Target, the Tdi1 C-terminal domain-containing T6SS immunity protein from Pseudomonadota: MTTLTWSDIFIDASLLDTSGLLANWPKTMTGKMRALGCSAFGDLYFERQNGHIERLDLLEGGTHIIASDIEEFQIMMNSPEWQETNLLTEGMCLLKEKGVERGANQFYGFAPHPAFVGRIDWANAIALDANVWHSICAQILDGNE

Starting antibody Fv: VH: DVQLQESGPSLVKPSQTLSLTCSVTGDFIVPPRLSWIRKFPGNRLEYMGYVGVLGSTHYNPSLKSRISITRDTSKNQYYLDLNSVTTEDTATYYCANRGLDYWGQGTLVTVSA VL: DIVLTQSPATLSVTPGNSVSLSCRASQSIGDTIHWYQQKSHESPRLLIKYADELMSGIPSRFSGSGSGTDFTLSINSVETEDFGMYFCQQEFGNTVTFGGGTKLEIK

Predicted starting complex, target first:
């Protein structure tokens, strides 16, 4: 049984160049926000001025309101069901078992991007530079609302 | 620019399946995330659900047992199937992108014996 | 689920006067309210998103305000082309809901 730690599935914003990541998304990522961190797949979680927690979706595009405040978000992050839905923990276990590793400034991405295939194909998962993965996703999705 | 156009029958009998097509034209890298919305007599709008670029679906819980939204990416078409209709399903049906800023013209579907 | 309550249901106004349309959410939704206009036999038209962000091409006489649970769409100096239905809309997670609408009609 593969065991995941928090650092396997969520990367704190202090460990990322979030300004650089956000720069890829001029149409989607507007307004003031504070980055909280990313999933291992690069989805960016952030707080709006009104306290809402939102997620930038690198596979589907756009943002989603996840929680009404940071306290609710922290509670949700401890739920295994939420972690699977939002952080793809079952896929993470598969990648760990197959020895597909990522470095500190990398995300797991897919080649080709799932939007061209119409599904996530875990055989196509690879580690990519964080900004490269965001750039690829944004070129496809930033403006396809 | 992206244009959306609904098509399908304007009259459906109770207990049958209502089936509509949304055709997408224009300039895009991948087809948009696509929503279905309906407007009842009396001007009430109801969001029915959407299909994402990966084919995942999200349905209004009130319709979950009866609704299916599918797509054919080779034809740039999206489909709405609503099973077991009643006269209460009489409405104007729209397709729109997920952001709800581009809408089709709408098509009136009447459910009547 | 979040319920949006719009009031009044019908608002009669003489062209040239100003009006305000109300939308109230059953729980706090921050600023994630969007406003649509729908004229007879037309599709809805997005006017304002995120409570106060006017869409490109929408006349400046339209404006929005509010946060939390109480939101307002204002039309300064109503013109004859403004008559029709107005809807508010929110999304939280993947759940989208619309208000019941306000009919703006000539007095």

Binder residues carry H: (heavy) or L: (light) and are numbered sequentially along each chain; unprefixed residues belong to the target. All structures and outcomes here were computed, and none came from an assay.

The heavy chain met the loop at L59 and E60, a hydrophobic helical patch (P114, A115, F116, I140) and the terminal E145. The light chain lay near N50 and over strand residues H52, I65 and A67. The starting design was the first lead.

## Step 1: H:F28Y

H:F28Y likely made the binder neither tighter nor looser. Neither ring kept a steady target contact from this CDR-H1 position, so the added hydroxyl apparently had little to offer.

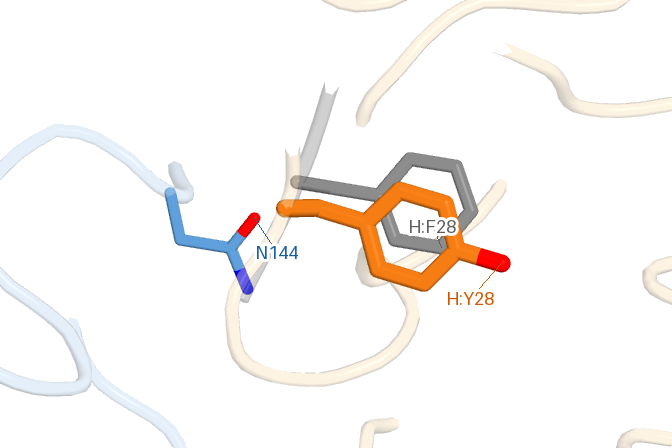
H:F28Y near N144, with the old side chain gray, the new one orange and target residues blue. The close-ups each come from a single predicted structure, whose polar contacts are dashed; a bond that most other predictions lack is treated as absent in the text.

## Step 2: H:L54I

Per the model, binding after H:L54I moved neither up nor down. In CDR-H2, isoleucine kept leucine's contacts with L59, E60 and P114 and its backbone hydrogen bond to E60. It also reached I120, and H:S56 bonded to E60, without evident benefit.

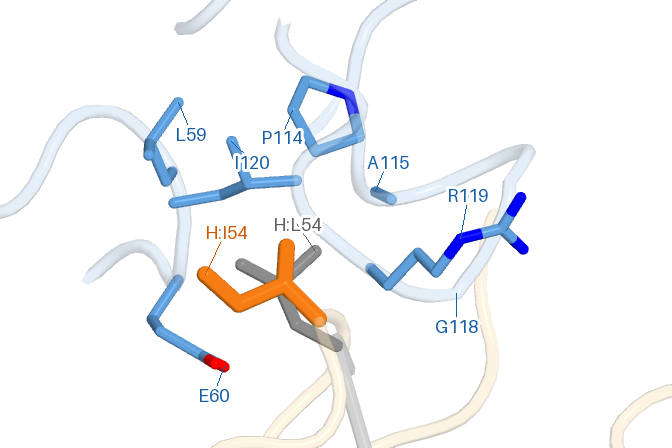
H:L54I among L59, E60, P114 and I120.

## Step 3: H:G52Y

After H:G52Y, predicted affinity was far lower. Glycine in CDR-H2 had only grazed E60, and with tyrosine the complex could not be placed reliably. There was probably no room for a ring.

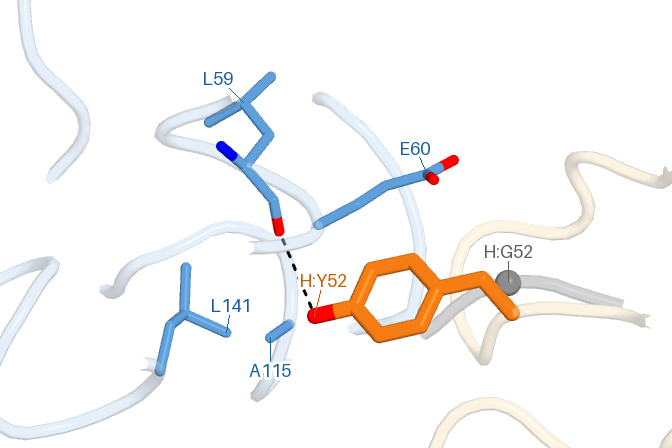
H:G52Y with L59, E60, A115 and L141.

## Step 4: H:G52H, H:L54I, L:F92S

Judged against the current lead, these replacements conferred greatly diminished predicted binding. Histidine reached H64, but H:I54 only brushed L59 and E60, and H:R33 lost its bond to the G61 backbone. In CDR-L3, serine gave up nearly all of phenylalanine's contact with H52, I65, A67 and S68. Crowding at H:52 or this lost packing could have been responsible.

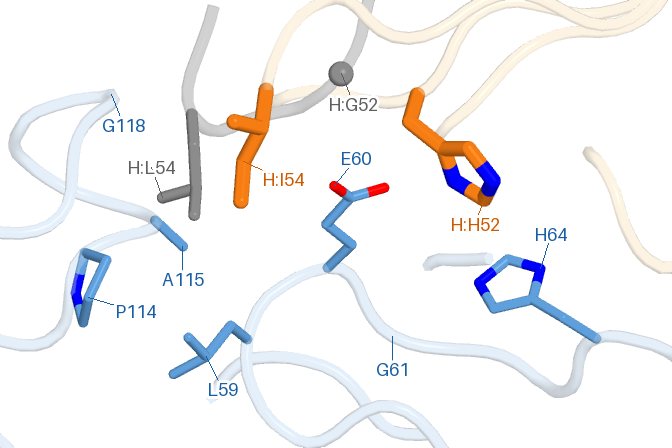
H:L54I and H:G52H near L59, E60 and H64.

## Step 5: H:I29F, H:L54M, L:D31T

Together, these made modelled binding much weaker. H:F29 added I140 to its F116 contact, while H:M54 traded packing against E60 for G118 and R119. In CDR-L1, threonine lost aspartate's hydrogen bond to N50. The contacts did not clearly account for so large a drop.

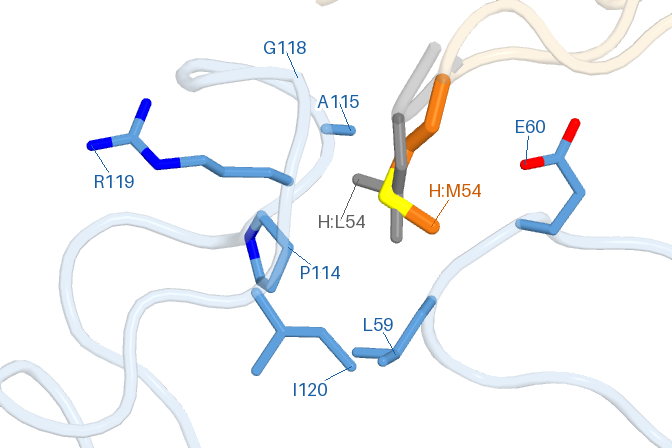
H:L54M among L59, P114, G118 and R119.

## Step 6: H:G52A, H:L54D, L:T32K

Carrying these replacements, the binder was impaired in predicted binding. The pose shifted. Alanine still only skimmed E60, and L:K32 kept I65 while forming a salt bridge with E54. H:D54 touched I120 but lost L59, E60 and P114; a carboxylate plausibly suited this greasy patch beside an acid poorly.

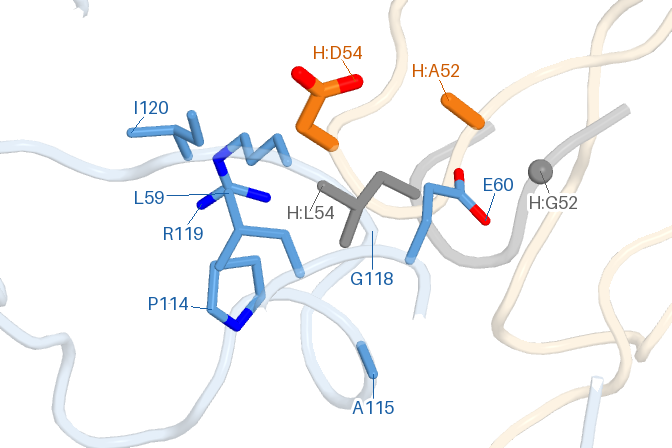
H:L54D and H:G52A near L59, E60 and I120.

## Step 7: H:R33Q, H:L54I, L:F92V

This set likely left the binder about as tight as the current lead. In CDR-H1, glutamine lost arginine's salt bridge to E145 but bonded to the backbones of E60 and G61. H:I54 again reached I120, while L:V92 retained only a faint touch on I65. New hydrogen bonds from H:S56, H:R71 and H:R98 may have offset the losses.

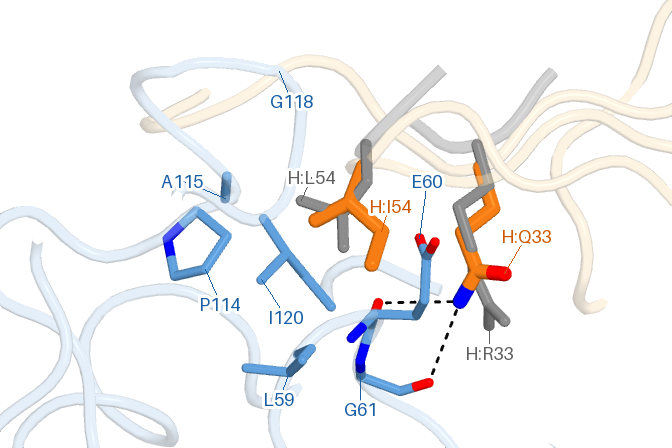
H:L54I and H:R33Q near E60, G61 and I120.

## Step 8: L:T32W

Per the model, binding after L:T32W moved sharply downward. Threonine in CDR-L1 had rested against I65, whereas tryptophan lay against E54 instead. The rigid ring probably fitted badly, giving up a hydrophobic contact without complementing the acid's charge.

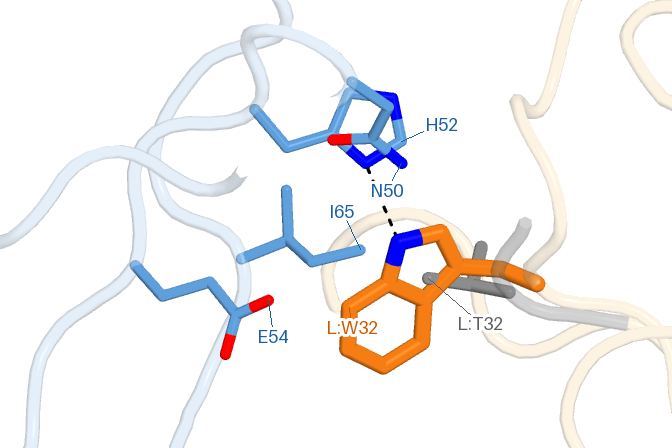
L:T32W with N50, H52, E54 and I65.

## Step 9: L:S28P

After L:S28P, expected affinity was about the same. Neither residue engaged the target steadily from this CDR-L1 position. Elsewhere, H:R98 and L:K49 gained polar contacts with E145 while L:F92 lost I65 and S68, changes that perhaps cancelled.

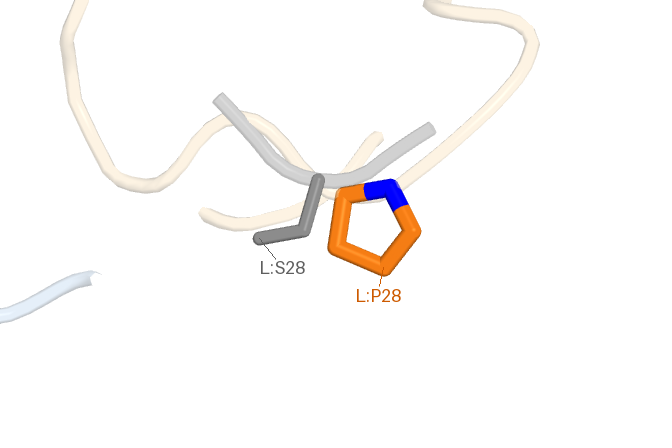
L:S28P, with the old binder laid onto the new pose and no target residue close enough to draw.

## Step 10: H:I29L, H:V53L, L:G93K

These replacements conferred improved predicted binding, and all were carried into a new lead. In CDR-L3, glycine had hardly reached H64 and I65; lysine lay against A67, hydrogen-bonded to S68 and paired with E72. H:L53 kept valine's contacts with E60 and A115, while H:L29 loosened on F116. H:L54 gained R119 and I120, and framework H:R71 bonded to the G118 backbone. The new charge pair was a plausible contributor, though no replacement was tested alone.

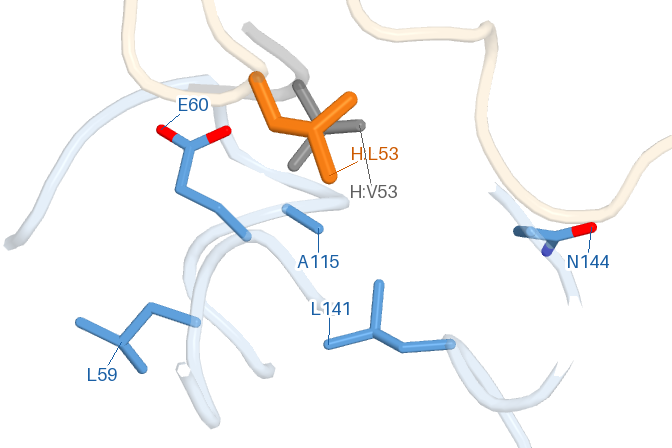
H:V53L beside E60, A115 and L141.

## Step 11: H:R33K, H:L53F, L:G30I

This combination made modelled binding weaker than the current lead's. Lysine preserved arginine's contacts with E60 and G61, H:F53 added L141, and L:I30 settled against N50, which glycine had only grazed. H:L54 exchanged I120 for G118. The extra bulk may have disturbed the fit, but the contacts identified no culprit.

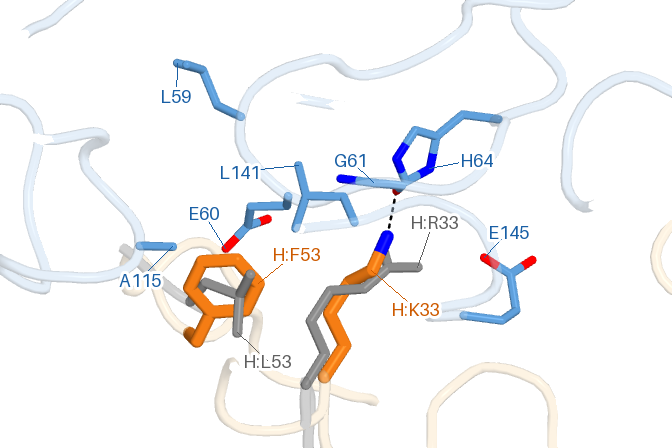
H:L53F and H:R33K near E60, G61, A115 and L141.

## Step 12: H:L54F

Carrying H:L54F, the binder was essentially unchanged in predicted binding. The ring kept L59, P114 and R119 and added E60, A115 and G118, but lost I120 and the backbone bond to E60. H:R71 also released G118. Broader packing seemingly just compensated, and leucine stayed.

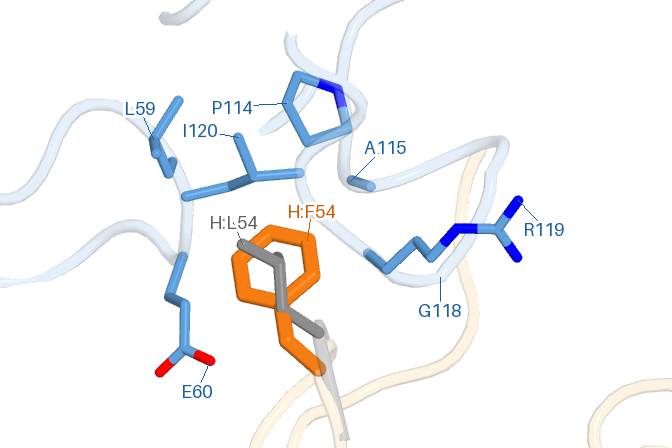
H:L54F among L59, P114, A115 and R119.

## Step 13: H:G99Y

H:G99Y likely made a looser binder. Tyrosine pressed against E145, which glycine in CDR-H3 had scarcely touched, and H:L29 firmed up on F116 and I140. These gains did not explain the decline; the loop may have needed glycine's small size or flexibility.

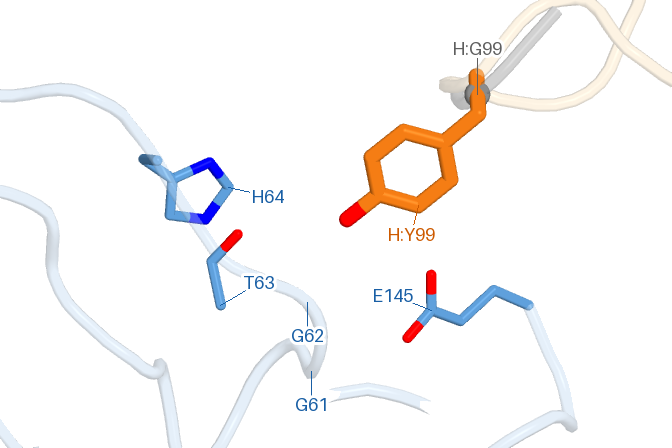
H:G99Y near G61, H64 and E145.

## Step 14: H:R98N, L:G30A, L:D31P

Per the model, binding after these replacements moved downward. H:N98, like arginine, only grazed E145. L:A30 made firmer contact with H52, but L:P31 lost aspartate's slight touch on N50, and H:L53 left A115. Removing a positive charge near E145 or stiffening CDR-L1 could each have mattered.

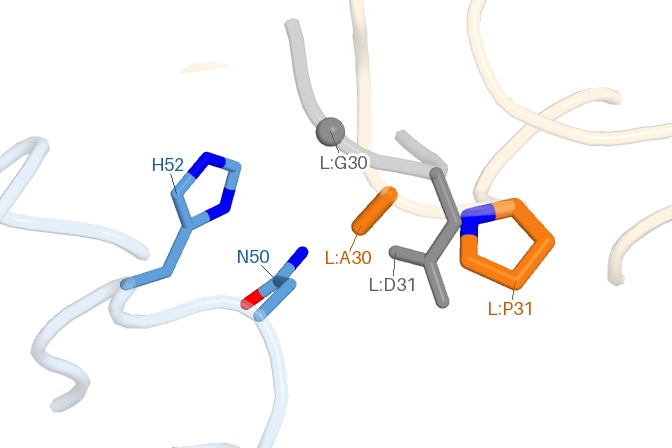
L:G30A and L:D31P beside N50 and H52.

## Step 15: H:R33K

After H:R33K alone, predicted affinity was higher, and this became the current lead. Lysine kept arginine's contacts with E60 and G61, added a bond to the E60 backbone and lay against E145. Its compact charged tip probably suited these backbone carbonyls better. The loss in step 11 therefore seemed to involve its companions.

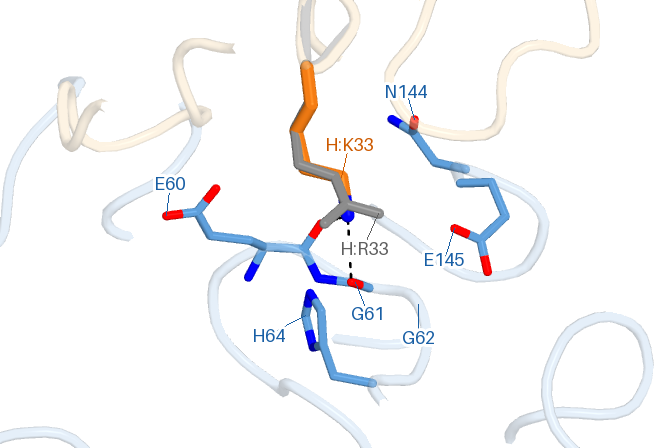
H:R33K with E60, G61 and E145.

## Step 16: L:T32K

Judged against the current lead, L:T32K conferred improved predicted binding and was kept. Unlike tryptophan, lysine preserved threonine's contact with I65, and it formed a salt bridge with E54. H:K33 also paired with E145. These attractions apparently outweighed repulsion from nearby R48. The same lysine had appeared in step 6, where its companions may have masked its value.

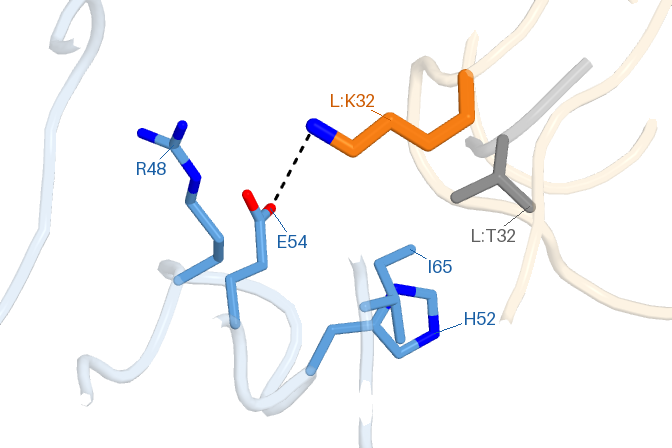
L:T32K among R48, H52, E54 and I65.

## What the target wants

The best design carried H:I29L, H:R33K, H:V53L, L:T32K and L:G93K, and was predicted to bind far better than the start.

Final sequence: VH: DVQLQESGPSLVKPSQTLSLTCSVTGDFLVPPKLSWIRKFPGNRLEYMGYVGLLGSTHYNPSLKSRISITRDTSKNQYYLDLNSVTTEDTATYYCANRGLDYWGQGTLVTVSA VL: DIVLTQSPATLSVTPGNSVSLSCRASQSIGDKIHWYQQKSHESPRLLIKYADELMSGIPSRFSGSGSGTDFTLSINSVETEDFGMYFCQQEFKNTVTFGGGTKLEIK

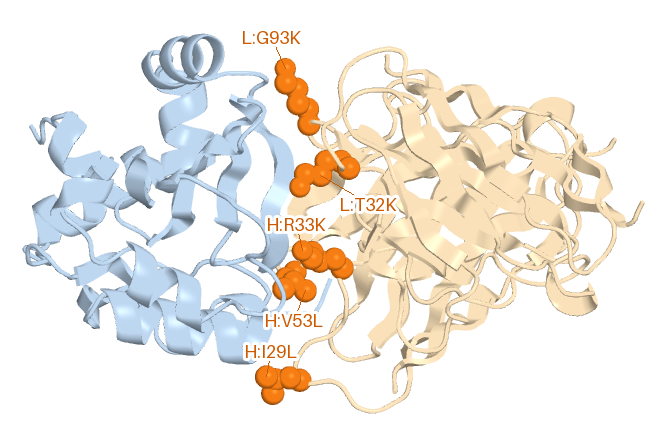
The final complex, target pale blue and binder pale orange, with side chains that differ from the start as orange spheres.

The predictions favored flexible positive side chains facing the target's acids: lysine at H:33 for E145 and the E60–G61 backbone, at L:32 for E54, and, less certainly, at L:93 for E72. Hydrophobic residues carried the packing, with H:L29 and H:V30 on F116 and I140, H:L53 on A115, and L:F92 on H52 and I65. At H:54, leucine, isoleucine and phenylalanine served about equally against L59 and P114. The backbones of H:53 and H:54 held E60, while those of H:R98 and H:G99 held E145.

The predictions disfavored large rings at H:52, H:99 and L:32, and supported keeping both heavy-chain glycines. Aspartate at H:54 was suspect, though never tested alone. Additional contacts did not by themselves mean better predicted binding.